The target is an anti-sigma factor antagonist from Rhodobacterales.

Target sequence: MNITEELQSDILVLHVGETRVDAARAPALRDELLRRIDAGHSRIVLDLSKTDFMDSSGLGALVSAVKRLGSRGTLAIVGASGAVARLFQLTRMDRVFALHPSVDAAIAQMSG

Starting minibinder sequence: MDELRNAYLDVLEAGFYAAAEIIRRAASRGDEAGERLERLFYRIFREINDAFLRFLEERKRRERRR

Modelled complex:
Amino acid sequence: MNITEELQSDILVLHVGETRVDAARAPALRDELLRRIDAGHSRIVLDLSKTDFMDSSGLGALVSAVKRLGSRGTLAIVGASGAVARLFQLTRMDRVFALHPSVDAAIAQMSG
Amino acid sequence: MDELRNAYLDVLEAGFYAAAEIIRRAASRGDEAGERLERLFYRIFREINDAFLRFLEERKRRERRR
């Protein structure tokens, strides 16, 4: 899976390089998220600015990560637009994870 | 409260994965049923999320009065 990471203080930023997060990619995304959570990262920013499609498989992967984080951790999604942003609005996933327009905005909120 | 939140997340996770499987099977038949089912599932999940939040807020108000 095409994903790159950077660490800003104790916030792990993951840049997803996939244009689609569907049944073909969602299991790998879930595994990448869970591995980093199990390694001790509890504040994660997931950058989906290059992704233009997601379905319920992708949503399931994100929920799995939120579950693994527990009440002590945070998953923030940044850069979602178009069909992906509409999917999050239609399903009210803003009640499950935070949505921000950019990495800088998410980090500011999580640091605040 | 964490136990209730965890149960809710369990339902969401299971629901999204089940919906993905059903939609995938419908789409493999090459008809519009898959797209209609997808929109239906997204509406159902939205309603569940809205209802769950209202339920949690109502319980918090009742617990404060006790």

All structures and binding outcomes described here are computed predictions rather than measurements.

## Trial 1

The binder mutation p.Ala20Ile is predicted to impair binding severely. In the starting design, the initial template, Ala20 on helix 1 rests against target Ser56 and Ser57, with a backbone hydrogen bond to the former. The mutant cannot be placed reliably on the target, suggesting too little room for a branched side chain.

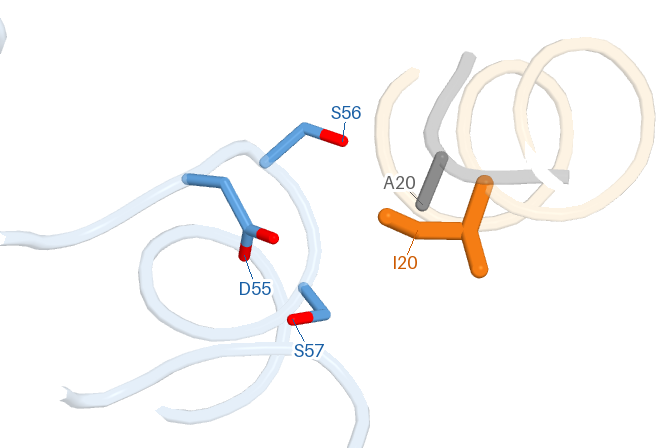
The p.Ala20Ile site beside target Asp55, Ser56 and Ser57, with the old side chain gray, the new one orange and target residues blue. The close-ups each come from a single predicted structure, whose polar contacts are dashed; a bond that most other predictions lack is treated as absent in the text.

## Trial 2

With p.Ala19Ser + p.Ala20Arg, predicted binding is reduced, and again no dependable complex emerges. Binder Ala19 only grazes target Ser56, so the long arginine at the more closely packed position 20 is the likelier cause.

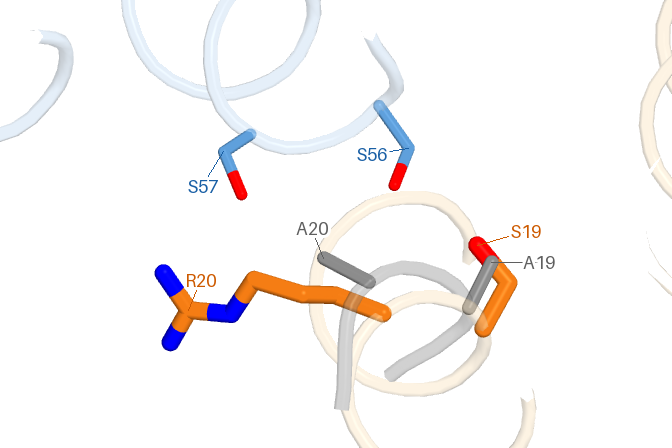
The p.Ala19Ser + p.Ala20Arg sites near target Ser56 and Ser57.

## Trial 3

The predicted effect of p.Tyr8Asp + p.Leu9Lys + p.Arg24Glu is strongly negative, leaving the binding mode uncertain. Binder Tyr8 and Arg24 have little or no target contact, whereas Leu9 lies against target Val66 and Lys67. Lysine there may sacrifice hydrophobic packing while bringing two positive charges together.

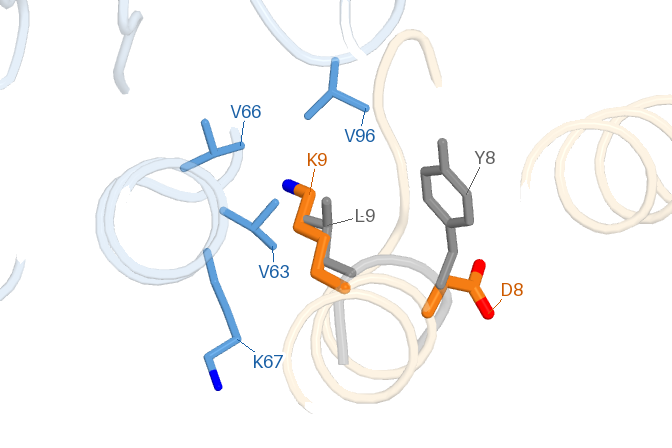
The p.Tyr8Asp and p.Leu9Lys sites with target Val63, Val66, Lys67 and Val96.

## Trial 4

Predicted binding is greatly improved by p.Asp10Ser + p.Phe45Thr, and this variant becomes the template. Binder Ser10 replaces a salt bridge to target Lys67 with a hydrogen bond. On helix 2, Thr45 packs against target Thr91, which phenylalanine hardly reached, and binder Glu38 gains hydrogen bonds to target Ser56. The smaller residue 45 may let the helix settle better, although the two mutations cannot be separated.

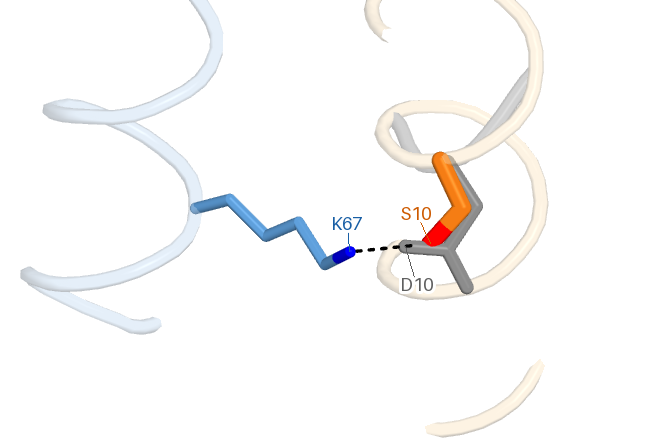
The p.Asp10Ser site beside target Lys67.

## Trial 5

Introducing p.Arg5Lys + p.Glu13Asp + p.Glu38Ile is predicted to impair binding greatly, and no credible complex forms. Binder Arg5 is peripheral, but Glu13 bonds to both Ser64 and Lys67 of the target, a span the shorter aspartate may not manage. Isoleucine also cannot reproduce the side-chain hydrogen bonding of Glu38 around target Ser56.

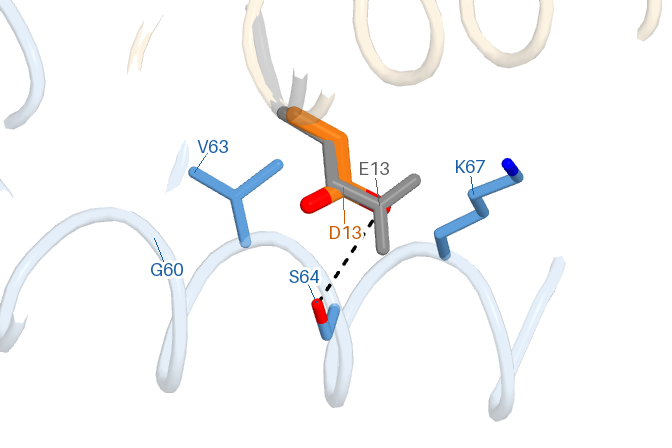
The p.Glu13Asp site with target Gly60, Val63, Ser64 and Lys67.

## Trial 6

For p.Ser10Val + p.Tyr17Phe, the predicted effect is negative. Both mutations remove a hydroxyl group. Binder Val10 loses the hydrogen bond to target Lys67, while Phe17 still covers target Gly60 but no longer bonds to its backbone or to Ser64. Packing alone seems a poor substitute for these polar contacts.

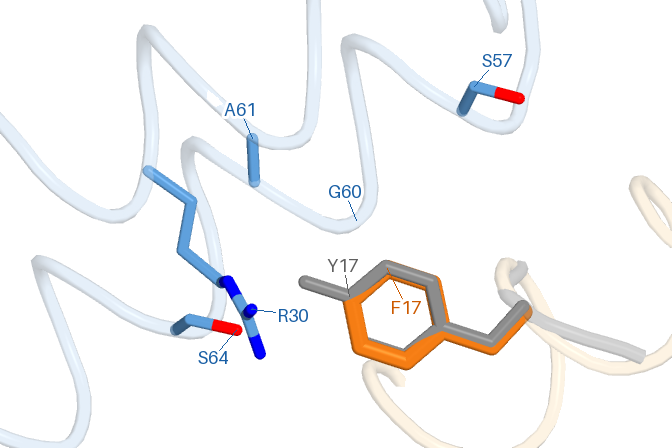
The p.Tyr17Phe site near target Gly60, Ala61 and Ser64.

## Trial 7

Predicted binding is sharply reduced by p.Arg5Phe + p.Glu13Gln + p.Tyr42Phe. Binder Phe5 makes no lasting contact, and Gln13 hydrogen-bonds to target Ser64 and Lys67 but gives up the salt bridge. Phe42 stays against target Leu87, Leu90 and Thr91 while losing Ser56 and Leu59. The lost charge pair is one plausible cause among several.

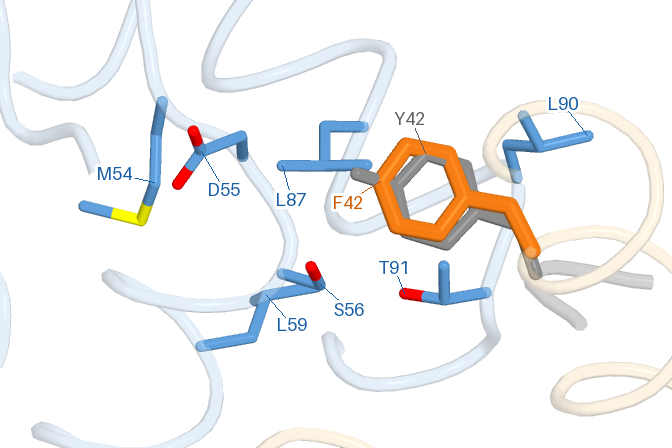
The p.Tyr42Phe site among target Ser56, Leu59, Leu87, Leu90 and Thr91.

## Trial 8

The combination p.Phe16Leu + p.Arg46Gly + p.Glu63Leu is predicted to improve binding and is carried forward. Binder Leu16 keeps phenylalanine's packing against target Leu59, Gly60 and Val63, a patch suited to a nonpolar residue. Gly46 forfeits hydrogen bonds to the target backbone at Gln89 and Leu90, but removes a positive charge beside target Arg92, which may be the greater benefit. Binder position 63 remains outside the interface.

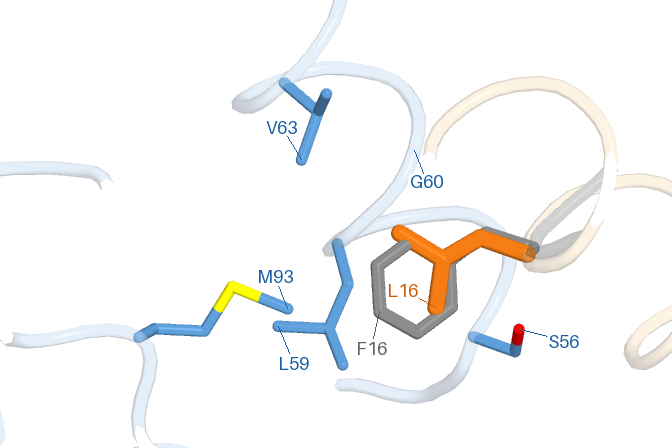
The p.Phe16Leu site facing target Leu59, Gly60, Val63 and Met93.

## Trial 9

With p.Glu13Gln + p.Leu16Glu, the predicted effect is strongly negative. Binder Gln13 again trades the salt bridge with target Lys67 for a hydrogen bond. Glu16 bonds to target Ser56 but loses Gly60 and Val63, and a carboxylate is probably costly to bury in this hydrophobic patch.

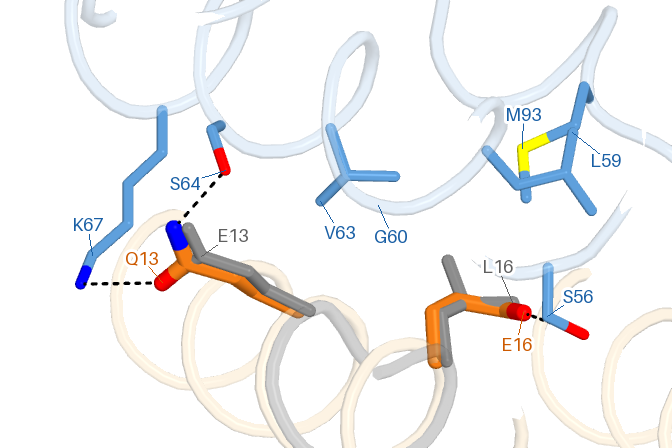
The p.Glu13Gln + p.Leu16Glu sites with target Ser56, Leu59, Val63, Ser64 and Lys67.

## Trial 10

The pair p.Ala20Asp + p.Leu53Arg is predicted to impair binding. Each new residue gains hydrogen bonding, Asp20 to target Ser56 and Ser57, and Arg53 to the backbone of target Arg95. However, Asp20 approaches the negative target Asp55 and Arg53 lies against the positive Arg95, so repulsion may outweigh these gains.

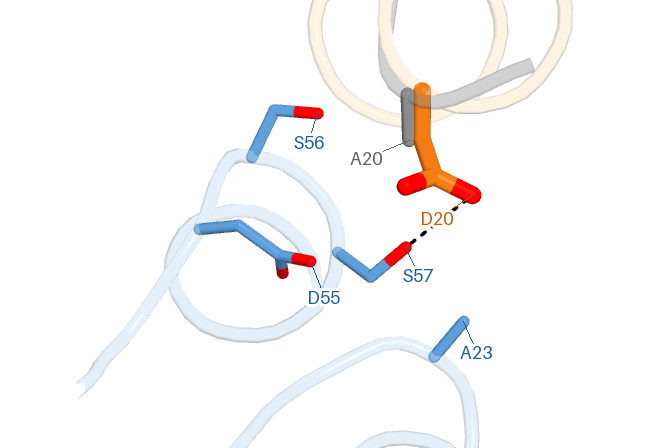
The p.Ala20Asp site beside target Asp55, Ser56 and Ser57.

## Trial 11

Predicted binding is greatly reduced by p.Leu9Gly + p.Tyr17Ala + p.Tyr42Phe, with no reliable docking. The mutations remove the side chain resting on target Lys67, the ring and hydroxyl that engage target Gly60, Ala61 and Ser64, and the hydroxyl near target Ser56, respectively. Glycine may also destabilize helix 1.

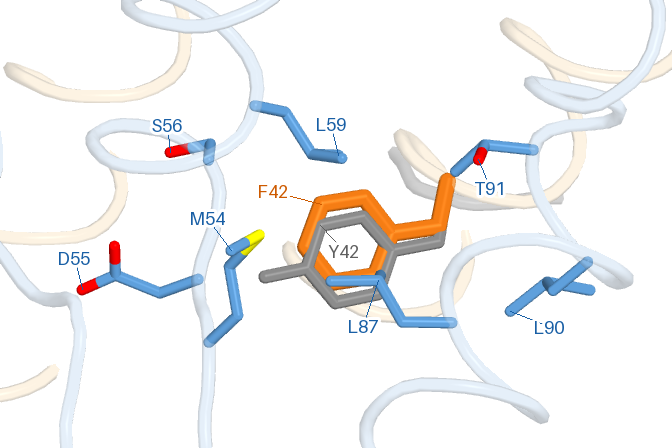
The p.Tyr42Phe site with target Asp55, Ser56, Leu87 and Thr91.

## Trial 12

A large negative effect is predicted for p.Glu13Ile + p.Tyr42Gln + p.Asp50Phe, whose position on the target is unresolved. The binder loses the acids that pair with target Lys67 at one end of the interface and Arg92 and Arg95 at the other. Gln42 also lacks the ring that sat against target Leu87 and Thr91.

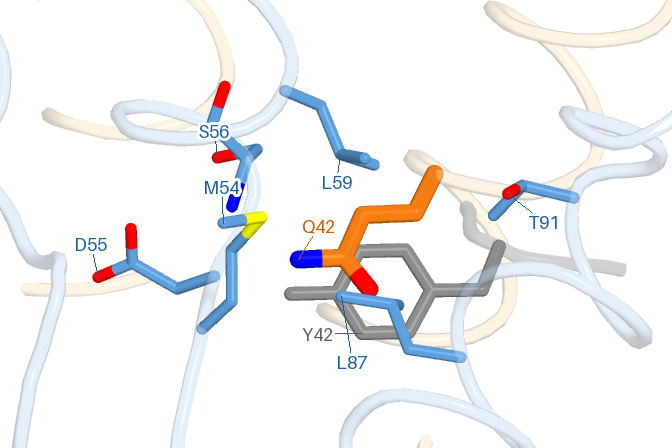
The p.Tyr42Gln site with target Ser56, Leu59, Leu87 and Thr91.

## Trial 13

Under p.Tyr17Met + p.Glu38Met, predicted binding is reduced. Binder Met17, like phenylalanine earlier, covers target Gly60 without tyrosine's hydrogen bonds to Gly60, Ala61 and Ser64. Glu38 only brushes target Asp55 in this template, so the evidence points more toward the missing hydroxyl.

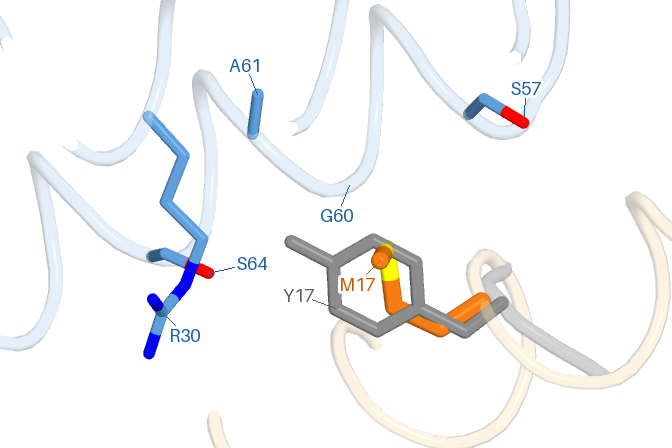
The p.Tyr17Met site near target Gly60, Ala61 and Ser64.

## Trial 14

The predicted effect of p.Gly46Trp + p.Leu53Trp is positive, giving a new template. Binder Trp46 covers target Leu90, Thr91 and Arg92, which glycine scarcely touched, and Trp53 extends the contact with target Arg95 to Val96. Aromatic rings can lie against arginine without repulsion, which may explain the gain. Elsewhere, binder Arg5 gains hydrogen bonds to the target backbone at Val66 and Gly70, while Leu16 and Tyr42 lose theirs to target Ser56.

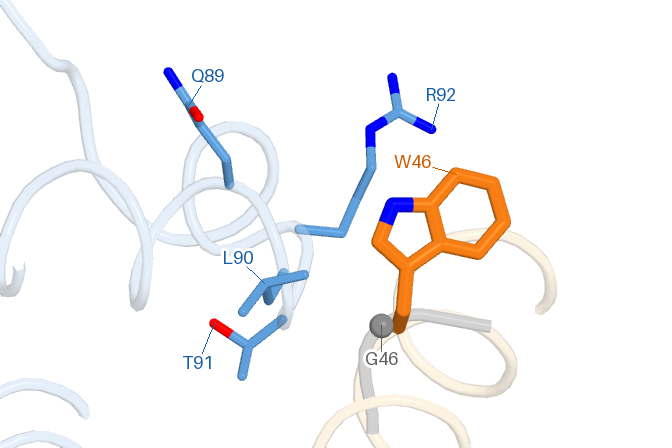
The p.Gly46Trp site beside target Leu90, Thr91 and Arg92.

## Trial 15

The single mutation p.Asp31Pro is predicted to improve binding and is retained. Neither residue touches the target consistently, so contacts do not explain the result. Proline may stabilize the beginning of helix 2.

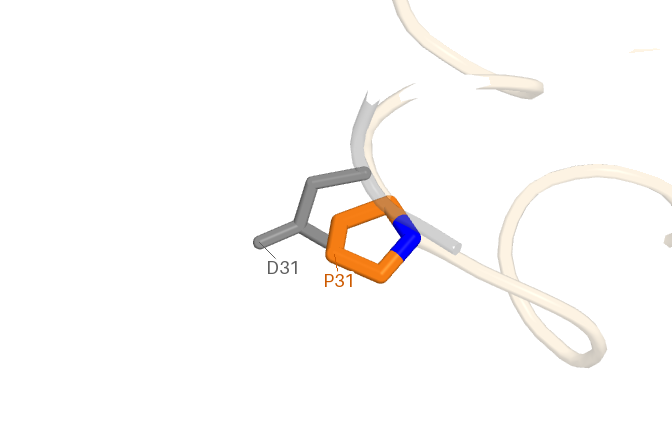
The p.Asp31Pro site, with no target residue close enough to be drawn.

## Trial 16

With p.Arg39Glu + p.Leu40Ala, predicted binding is essentially unchanged, and the template stays as it is. Both helix 2 positions lack steady target contact before and after, consistent with their tolerance of new charge and size.

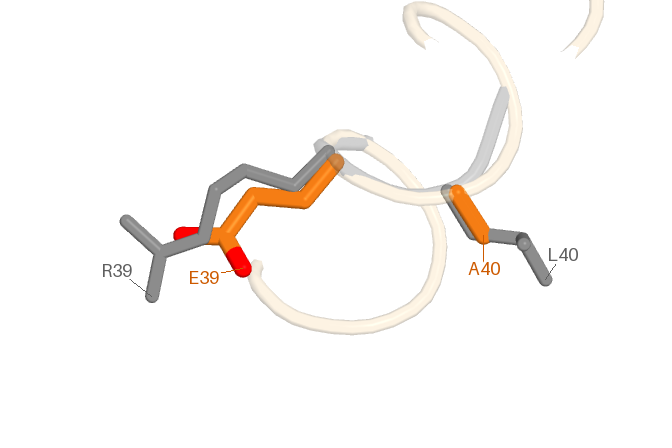
The p.Arg39Glu + p.Leu40Ala sites, with no target residue near enough to show.

## Trial 17

The set p.Ala20Gln + p.Arg39Glu + p.Asp50Arg is predicted to impair binding heavily. Glu39 was tolerated in the previous trial, which implicates the other two mutations. Binder Arg50 abolishes the salt bridge to target Arg92, and Gln20 enlarges a seemingly cramped position, bonding through its backbone to target Ser56 but no longer packing against it.

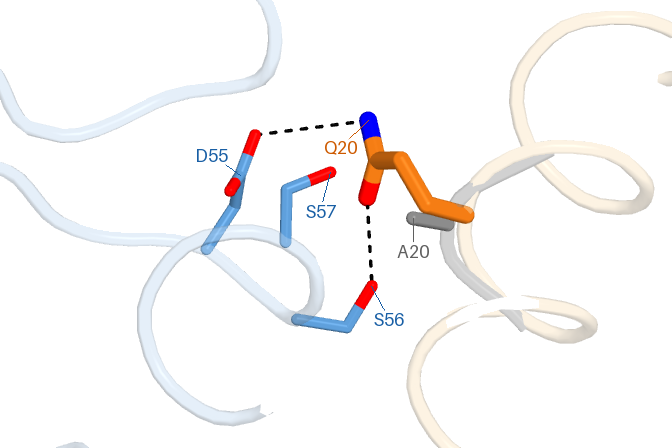
The p.Ala20Gln site beside target Asp55, Ser56 and Ser57.

## Trial 18

Predicted binding is about the same after p.Trp46Arg + p.Trp53Phe, so neither mutation is adopted. Binder Arg46 keeps target Thr91 and Arg92 but loses Leu90, while Phe53 preserves both Arg95 and Val96. Binder Asp50 gains a salt bridge to target Arg95. Tryptophan thus appears dispensable at both positions, and a positive residue at 46 is not necessarily harmful.

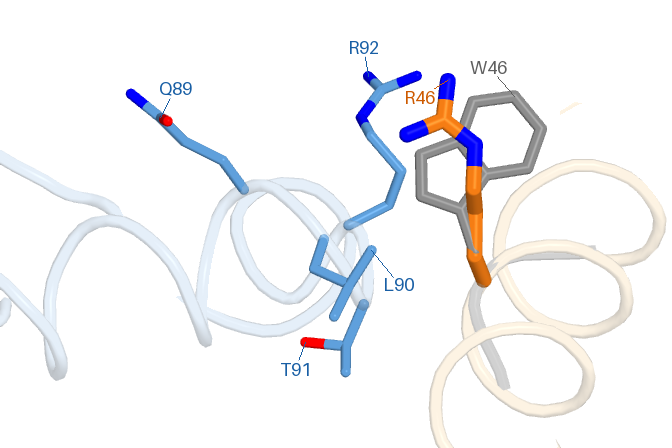
The p.Trp46Arg site beside target Leu90, Thr91 and Arg92.

## The resulting design

The best design is the template from trial 15, with a confidently modelled interface and greatly improved predicted binding. Relative to the start, it carries p.Asp10Ser + p.Phe16Leu + p.Asp31Pro + p.Phe45Thr + p.Arg46Trp + p.Leu53Trp + p.Glu63Leu.

Final sequence: MDELRNAYLSVLEAGLYAAAEIIRRAASRGPEAGERLERLFYRITWEINDAFWRFLEERKRRLRRR

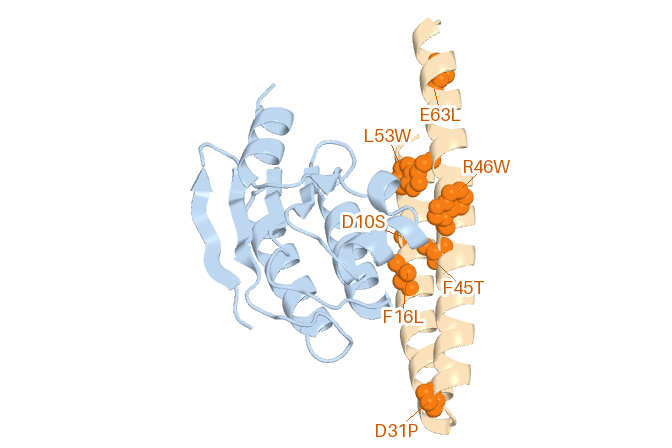
The final complex, with the target pale blue, the binder pale orange and side chains that differ from the start as orange spheres.

Because most mutations were tested in groups, preferences at single positions are largely inferred. On binder helix 1, the predictions favor nonpolar residues at 9, 12 and 16 against target Val66, Val63 and Leu59. Around these, they favor Glu13 for target Ser64 and Lys67, a small polar residue at 10 for Lys67, Tyr17 with its hydroxyl toward target Gly60, Ala61 and Ser64, and alanine at 20 against target Ser56 and Ser57.

On helix 2, they favor an aromatic residue at 42 against target Leu87 and Thr91, a compact one at 45, and an acid at 50 paired with target Arg92. Position 53 suits a ring over target Arg95 and Val96, while 46 accepts tryptophan but is more permissive. Away from the interface, Pro31 is favored.

The predictions argue against enlarging residue 20, placing charge at 9 or 16, removing the hydroxyl of Tyr17, and replacing the acids at 13 and 50 that meet the target's positive side chains.